Designing an antibody Fv against an archaeal ubiquitin-like domain-containing protein

Target sequence: METDIEVVNARDGTSLRVDMSDDCTVDSVRKIVEEYWGERAGTYLLRNGTDIISDDTPLVGGETYYVVPMPSVSR

Starting Fv: VH: EVKLEESGGGLVQPGGSMKLSCATSGFTFNDYIMDWVRQSPEKGLEWVAEIVTKEYYYATYYAESVKGRFTISRDDSKRRVYLQMNTLRAEDTGIYYCTGLDYGPGAFLYWGQGTLVTVSA VL: DVVMTQTPLSLPVSLGNQASISCRSSQSPPKNVQILNLHWYLQKPGQSPKLLIYKIDNRHSGVPDRFSGSGSGTDFTLKISRVEAEDLGVYFCSQGLQYRITFGSGTKLEIK

Predicted structure:
């Protein structure tokens, strides 16, 4: 398994590769998304497959995480 | 067979208006983000506008150089994309391509042949 | 907006030789972040652009394996290991984040 994750904006397919560190958390990913995509805190969800990612969820290397705008996700 | 066919280009005076149309077939149009990209000898390829899918409420985005003057829209039932261009300027001159952006690659997968827009006094 | 600087602007090459095209992004992400939406397109004479390489190093379906992409951070390269006549045209890189997309100025590949 790689130490990298992919973060994909579900709206348009733009994506980032993030190298995880011992301190890489969901909060770290949120800061990157908010800084580089301009998404505001509380306006989007993070998702892995069908699972919505909470702030307590450990990130898993090799996985893809989706940035999904709220409440526009209905399907 | 995938087809994207632009139409509506031509000669127009500065300050004028023009509406481009793109007829599409051969792919699942409703699942694709659609864009306009223009090309000129002076500026090369230049992204112009984008419209997202129904799932994301047809959100639209514009290059700063056209914001407030151009409007992108789509009609999913007809599989068509449009670009309304108002207050045209000489620097808007170029070949306008209709493009389809595929989530998988995240890239412009489908391109039309383009339609020429000439803005000249 | 991101500025994509492409070099060279014109690249004469003998058939069978290697060609190398550079693309530099003005966007400087953090060291642990790589923006993946770096793509390469080829526009052959009289044609629309067509996707060649997506997400830095992935060949689009039907693209010969003599084409390869590489790079990280702000510096990206397209290589053609053995140039063929059908490779003539203008090569464009592109990068986009936040739905805004910027193209490089293009590199015209010519046969010597």
């Amino acid at each position: 398994m790689e130490t990298d994750i992919e973060v994909v904006n579900a709206r348009d397919g733009t994506s980032l590769r993030v190298d995880m560190s011992d301190d890489c958390t969901v909060d770290s990913v949120r800061k990157i998304v908010e800084e580089y995509w301009g998404e505001r805190a509380g306006t989007y969800l993070l998702r892995n497959g069908t699972d919505i990612i909470s702030d307590d969820t450990p990130l898993v290397g090799g996985e893809t995480y989706y940035v999904v705008p709220m409440p526009s996700v209905s399907r | 067979e995938v087809k994207l066919e632009e139409s509506g280009g031509g000669l127009v005076q500065p300050g004028g208006s023009m509406k481009l149309s793109c007829a599409t077939s051969g792919f699942t149009f409703n699942d694709y983000i659609m864009d306009w990209v223009r090309q000129s000898p002076e500026k090369g390829l230049e992204w112009v506008a984008e419209i997202v899918t129904k799932e994301y409420y047809y959100a639209t985005y514009y290059a700063e150089s056209v914001k407030g003057r151009f409007t992108i829209s789509r009609d999913d039932s007809k599989r068509r994309v449009y670009l309304q261009m108002n207050t045209l300027r000489a620097e808007d001159t170029g070949i306008y391509y209709c493009t389809g952006l595929d989530y998988g690659p995240g890239a412009f997968l489908y391109w039309g042949q383009g339609t020429l827009v000439t803005v000249s006094a | 907006d991101v500025v994509m600087t492409q070099t060279p602007l014109s690249l004469p090459v003998s058939l069978g030789n290697q060609a190398s095209i550079s693309c530099r992004s003005s966007q400087s992400p953090p060291k642990n972040v790589q923006i993946l939406n770096l793509h390469w397109y080829l526009q052959k004479p009289g044609q629309s652009p067509k996707l060649l390489i997506y997400k830095i190093d992935n060949r689009h379906s039907g693209v010969p394996d003599r084409f390869s992409g590489s790079g990280s951070g702000t510096d990206f390269t397209l290589k053609i290991s053995r140039v063929e006549a059908e490779d003539l045209g203008v090569y464009f890189c592109s990068q986009g984040l936040q739905y805004r997309i910027t193209f490089g100025s293009g590199t015209k590949l010519e046969i010597k």

The site on the target spans a loop (Ala10 to Asp12), a strand (Gly13 to Asp19) and a helix bearing Ile32, Glu35, Tyr36 and Trp37. The binder's light-chain CDR-L1 pairs with the strand, backbone to backbone, while its heavy chain meets the loop. Numbering runs sequentially along each chain, without an antibody numbering scheme.

Every structure and effect here comes from computation, and none is measured. The starting Fv is the first lead, and each round mutates the current lead.

Round 1. Q: Does heavy-chain Val52 to Arg, in CDR-H2, reduce predicted affinity? A: Yes, it seems to decrease. Valine packs against target Arg11, whereas arginine hydrogen-bonds to that residue's backbone and leans on target Asp12. Heavy-chain Tyr61 also stops packing on Arg11, so the long, positive side chain may disturb the fit there.

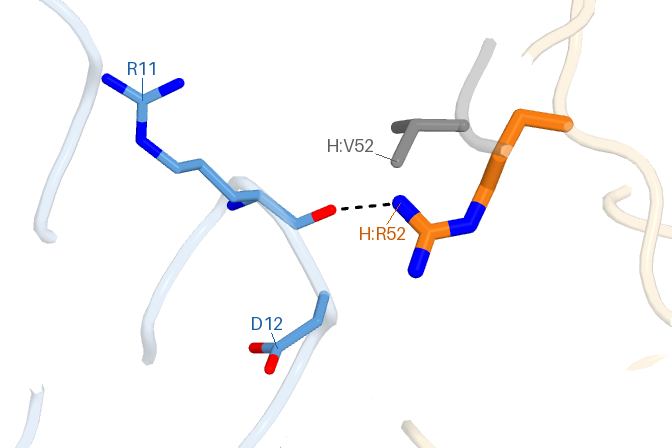
Heavy-chain Val52 to Arg near target Arg11 and Asp12, with the old side chain gray, the new one orange and target residues blue. In every panel, a dashed line is a polar contact in that particular model; the text follows the consensus of the predictions, so the two can differ.

Round 2. Q: Would light-chain Asn32 to Phe (CDR-L1) with Tyr99 to Arg (CDR-L3) be worth keeping? A: No, predicted binding declines. Phe32 retains the backbone bond to target Asp19 and adds contact with target Ile32. Tyr99 only grazes target Asp12, while Arg99 forms a salt bridge with target Glu39 but sits near target Arg11. Repulsion is plausible, though neither mutation is tested alone.

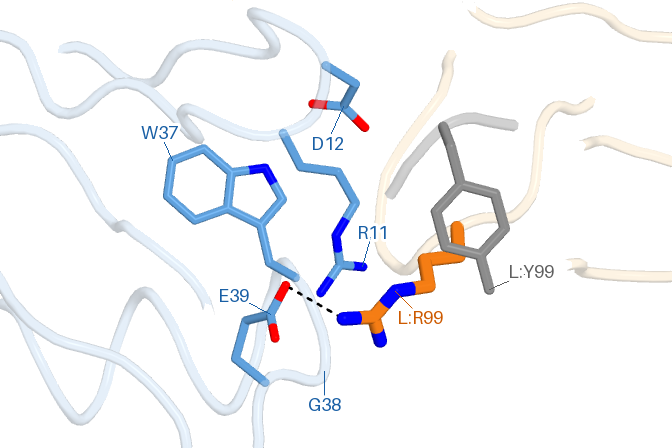
Light-chain Tyr99 to Arg, with target Arg11, Asp12 and Glu39.

Round 3. Q: Would heavy-chain Tyr56 to Phe (CDR-H2) with light-chain Gln98 to Leu (CDR-L3) be preferred over the current lead? A: No, neither design is predicted to bind better. The mutations remove hydrogen bonds to the backbones of target Ala10 and Tyr36, respectively, but keep packing on target Ala10 and Trp37. Those bonds appear dispensable.

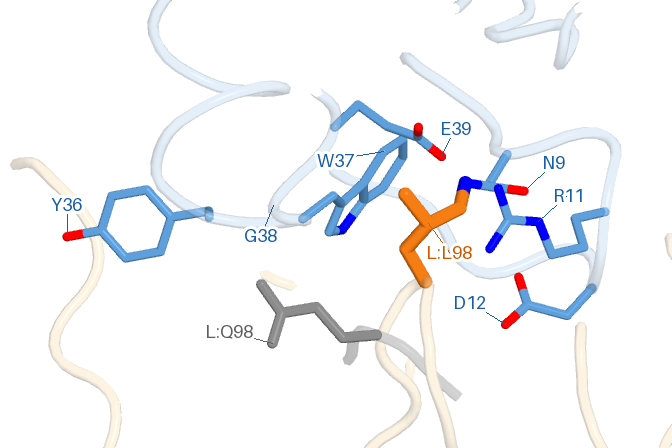
Light-chain Gln98 to Leu, with target Tyr36, Trp37 and Glu39.

Round 4. Q: What is the expected outcome of light-chain Asn37 to Gln, in CDR-L1? A: Probably unchanged binding. Both amides rest on target Thr14 and hydrogen-bond to target Ser15, so the extra length seems to offer little.

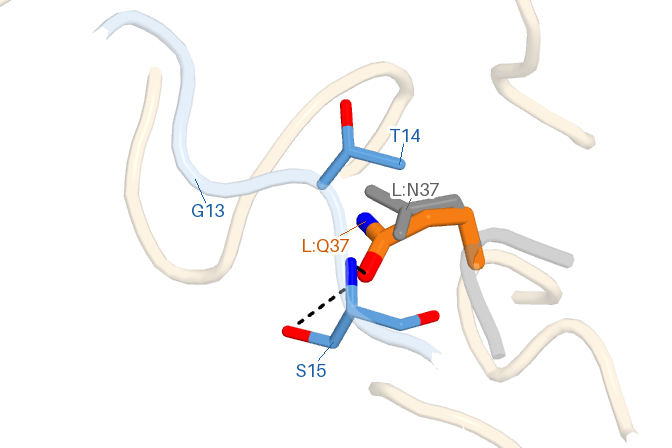
Light-chain Asn37 to Gln beside target Gly13, Thr14 and Ser15.

Round 5. Q: Could light-chain Gly96 to Arg, in CDR-L3, cost the binder some grip? A: No, the modelled grip stays about as before. Glycine scarcely reaches target Thr14. Arginine packs there, forms a salt bridge with target Asp12 and makes a backbone hydrogen bond with target Tyr36. The contacts do not explain why these additions bring no gain.

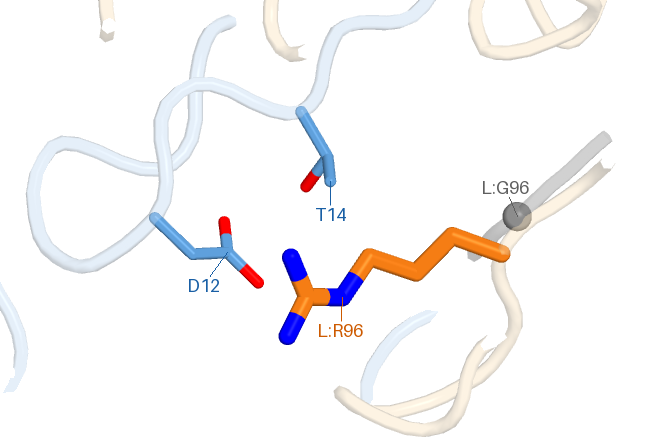
Light-chain Gly96 to Arg, with target Asp12 and Thr14.

Round 6. Q: Does light-chain Pro30 to Arg, in CDR-L1, bring stronger binding? A: Yes, stronger binding is predicted, and the mutation joins the current lead. Proline simply rests on target Tyr36. Arginine keeps that contact and adds a backbone hydrogen bond with it, plus a salt bridge to target Glu35. Light-chain Val33 also gains contact with Tyr36, suggesting a firmer hold on the helix.

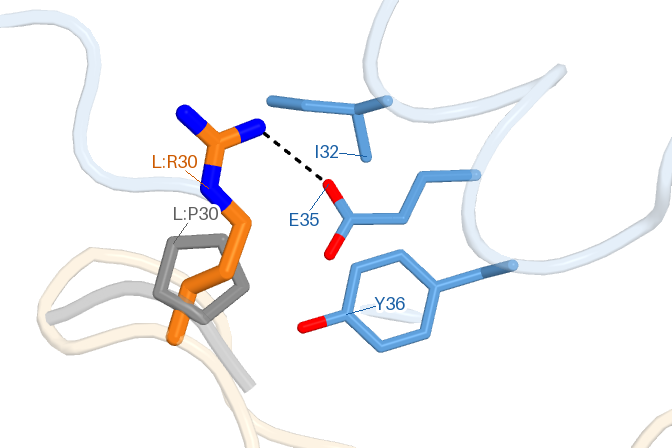
Light-chain Pro30 to Arg beside target Ile32, Glu35 and Tyr36.

Round 7. Q: Does heavy-chain Gly106 to Leu (CDR-H3) with light-chain Ile35 to Gln (CDR-L1) reduce predicted affinity? A: Yes, it seems to fall sharply. Leu106 packs on target Gly13, which glycine only brushes. Ile35 packs on target Leu16 and Tyr36, whereas polar Gln35 hardly meets the target. Lost hydrophobic contact is a likely cause, but the bulk of Leu106 could contribute.

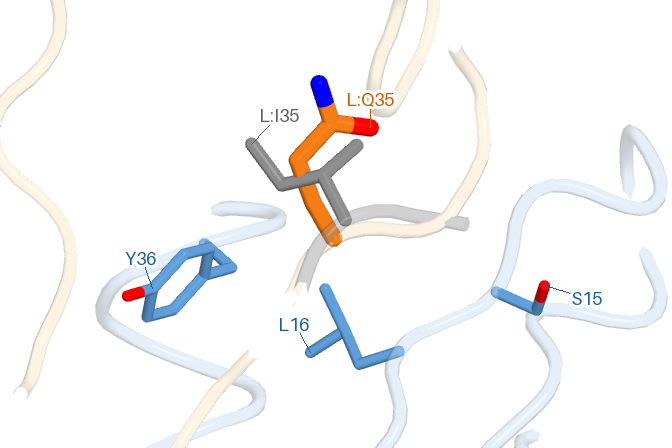
Light-chain Ile35 to Gln, with target Ser15, Leu16 and Tyr36.

Round 8. Q: If light-chain Leu36 to Phe, in CDR-L1, were adopted, would it be worth keeping? A: No, predicted binding declines steeply. Both residues lie against target Glu6, Ser15, Leu16 and Arg17, and both keep a backbone bond with Ser15. However, light-chain Asn37 loses its bond to the Ser15 backbone, and heavy-chain Tyr56 its bond to target Ala10. The rigid ring may fit poorly and shift the binder.

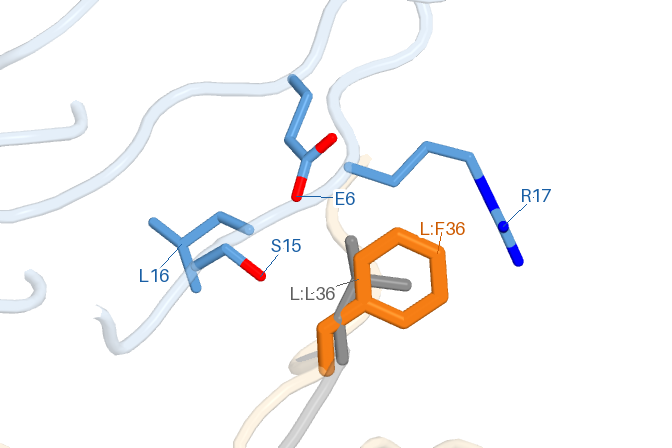
Light-chain Leu36 to Phe against target Glu6, Ser15, Leu16 and Arg17.

Round 9. Q: Would light-chain Lys55 to Pro, in CDR-L2, be preferred for engaging the target? A: No, the current lead is predicted to bind better. Lysine makes a salt bridge with target Glu6 and a hydrogen bond with target Ser15. Proline makes no lasting contact, so the loss of this polar reach probably matters.

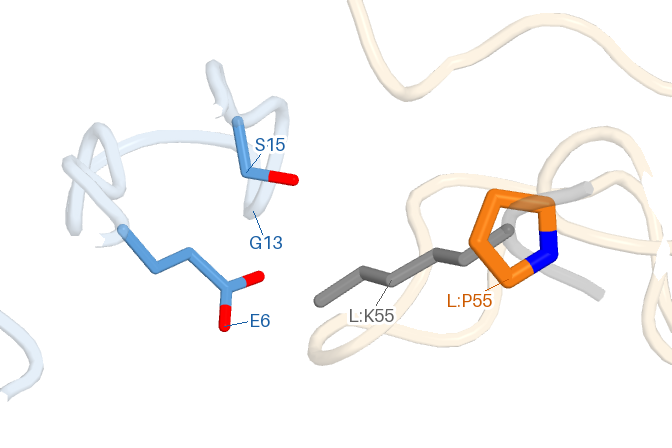
Light-chain Lys55 to Pro, with target Glu6, Gly13 and Ser15.

Round 10. Q: What is the expected outcome of light-chain Leu36 to Thr? A: Probably diminished binding. Threonine adds hydrogen bonds to target Ser15 and still touches target Arg17, but gives up packing on target Glu6, Ser15 and Leu16. As with phenylalanine, light-chain Asn37 loses its bond to the Ser15 backbone. Together, the two variants suggest that leucine's size and shape suit this spot.

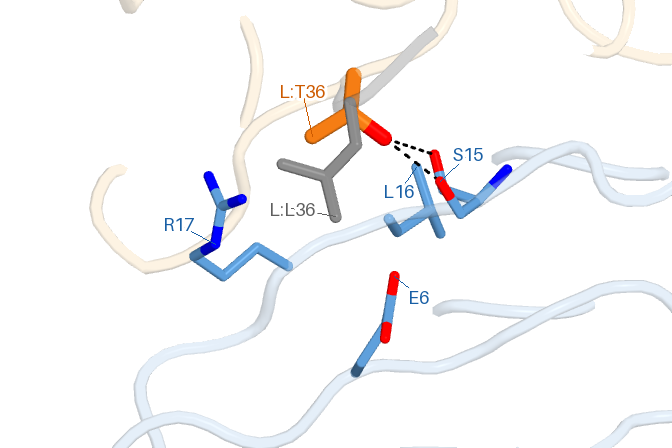
Light-chain Leu36 to Thr against target Glu6, Ser15, Leu16 and Arg17.

Round 11. Q: Could heavy-chain Tyr57 to Met, in CDR-H2, loosen the grip? A: No, the computed grip is much the same. The tyrosine ring rests on target Pro71, which methionine only skims, so this contact seems to contribute little.

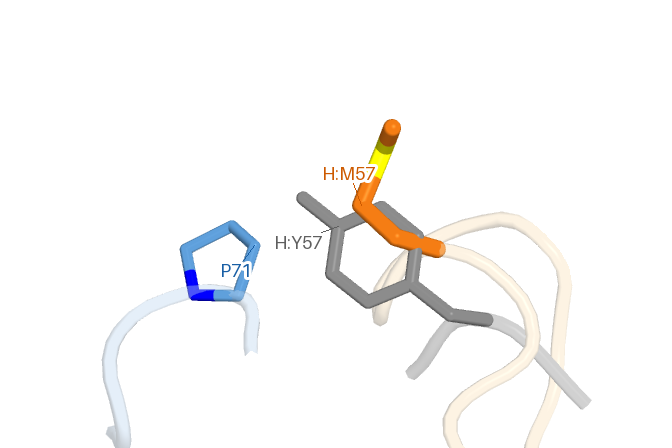
Heavy-chain Tyr57 to Met near target Pro71.

Round 12. Q: Does light-chain Asn37 to Asp bring stronger binding than the current lead? A: Yes, the prediction is stronger, and Asp37 is carried forward. Like asparagine, it packs on target Thr14 and bonds to the target Ser15 backbone. Light-chain Lys55 trades its salt bridge with target Glu6 for a bond to the target Gly13 backbone. Since neutral glutamine brings no gain, the charge may help arrange nearby groups, but the direct contacts leave the cause open.

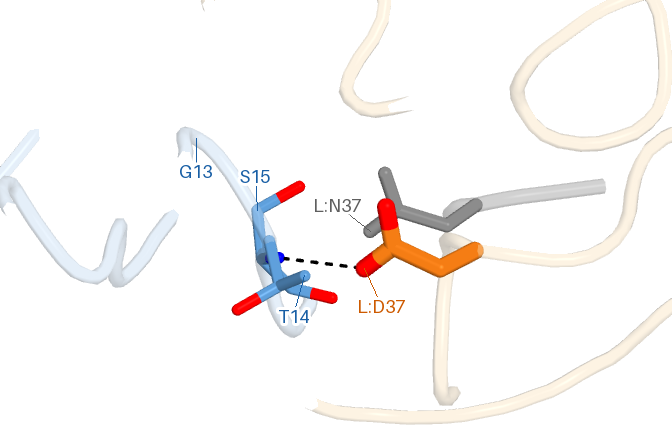
Light-chain Asn37 to Asp beside target Gly13, Thr14 and Ser15.

Round 13. Q: Does heavy-chain Tyr103 to Arg with Gly106 to Ala, both in CDR-H3, reduce predicted affinity? A: No, it seems to increase, and both join the current lead. Tyr103 lies across target Ala10 to Gly13. Arg103 concentrates on Arg11 and Asp12, hydrogen-bonding to the Arg11 backbone. Ala106 packs on target Gly13 and Thr14, where glycine makes little contact. A methyl group may fill a small gap, but the credit belongs to the pair.

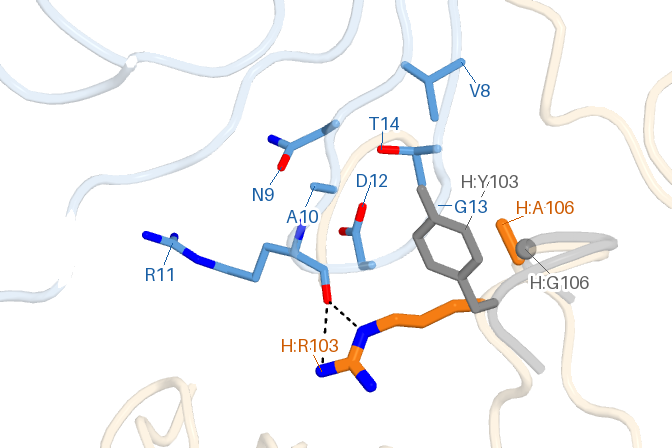
Heavy-chain Tyr103 to Arg and Gly106 to Ala along target Val8 to Thr14.

Round 14. Q: Would heavy-chain Tyr56 to Ile with light-chain Leu97 to Gly (CDR-L3) be worth keeping? A: Not especially; predicted binding barely changes. Ile56 touches target Arg11 as tyrosine does. Gly97 surrenders leucine's packing on target Thr14, Leu16, Tyr36 and Trp37. Heavy-chain Val52 and Tyr61 gain contact with Arg11, which might compensate.

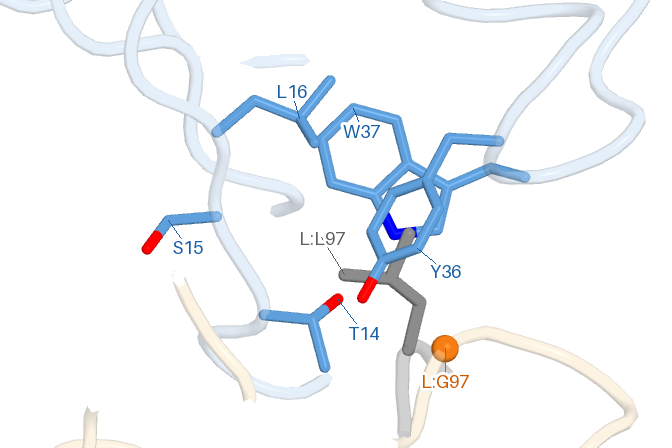
Light-chain Leu97 to Gly, with target Thr14, Leu16, Tyr36 and Trp37.

Round 15. Q: Would light-chain Val33 to Gln, in CDR-L1, be preferred? A: No, the current lead is predicted to bind far better. Valine nestles among target Leu16, Ile32 and Tyr36, between strand and helix. Glutamine retains only Tyr36, adding a hydrogen bond to it. That bond apparently cannot replace the hydrophobic packing.

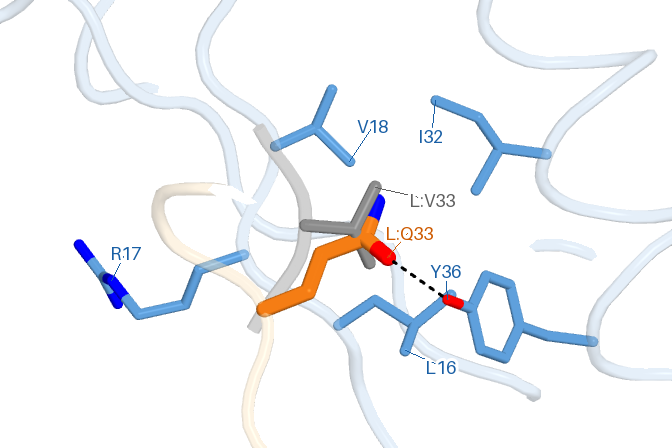
Light-chain Val33 to Gln, with target Leu16, Ile32 and Tyr36.

Round 16. Q: What is the expected outcome of heavy-chain Tyr57 to Trp with light-chain Ile35 to Tyr? A: Probably unchanged binding. Trp57 stays on target Pro71 but leaves target Ser72. Tyr35 preserves isoleucine's packing on target Leu16 and Tyr36, unlike Gln35 earlier. This suggests that hydrophobic surface matters more here than exact shape, although both tests involve a second mutation.

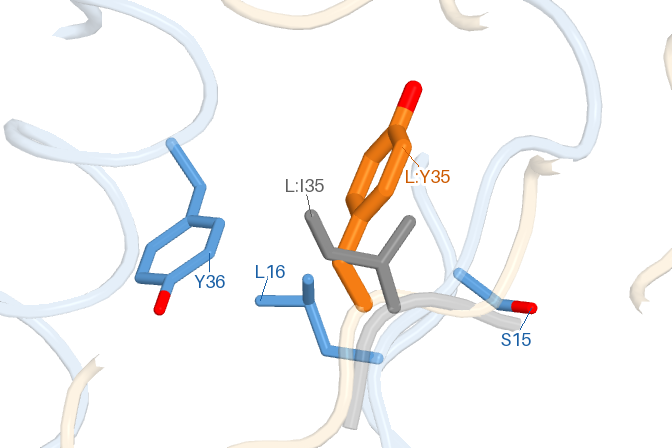
Light-chain Ile35 to Tyr, with target Ser15, Leu16 and Tyr36.

The best design is the lead from round 13, carrying light-chain Pro30 to Arg and Asn37 to Asp, and heavy-chain Tyr103 to Arg and Gly106 to Ala. It is predicted to bind far better than the starting Fv, with a confidently modelled interface.

Final Fv: VH: EVKLEESGGGLVQPGGSMKLSCATSGFTFNDYIMDWVRQSPEKGLEWVAEIVTKEYYYATYYAESVKGRFTISRDDSKRRVYLQMNTLRAEDTGIYYCTGLDRGPAAFLYWGQGTLVTVSA VL: DVVMTQTPLSLPVSLGNQASISCRSSQSPRKNVQILDLHWYLQKPGQSPKLLIYKIDNRHSGVPDRFSGSGSGTDFTLKISRVEAEDLGVYFCSQGLQYRITFGSGTKLEIK

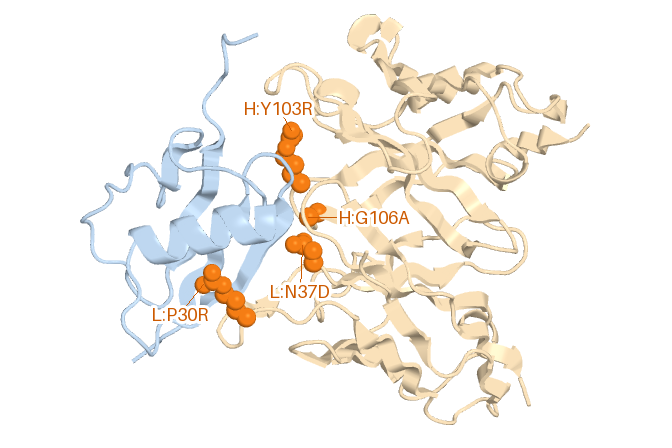
The whole final complex, with the target pale blue, the binder pale orange and side chains that differ from the start as orange spheres.

The predictions favor a binder anchored by CDR-L1, whose backbone pairs with target Ser15, Arg17 and Asp19. They favor valine at light-chain 33 and leucine at 36, plus a side chain at 35 that packs on target Leu16 and Tyr36. Around this core, they favor light-chain Arg30 facing target Glu35, Asp37 by target Thr14 and Ser15, and Lys55 reaching the strand. On the target loop, they favor heavy-chain Arg103 and Ala106 together. Heavy-chain 56 and 57 appear tolerant.

The predictions argue against glutamine at light-chain 33, either phenylalanine or threonine at 36, and proline at 55. They also discourage arginine at heavy-chain 52 and, less certainly, at light-chain 99, both close to target Arg11. Extra hydrogen bonds and salt bridges do not reliably help, and the modelled designs fare best when the hydrophobic packing around target Leu16 stays intact.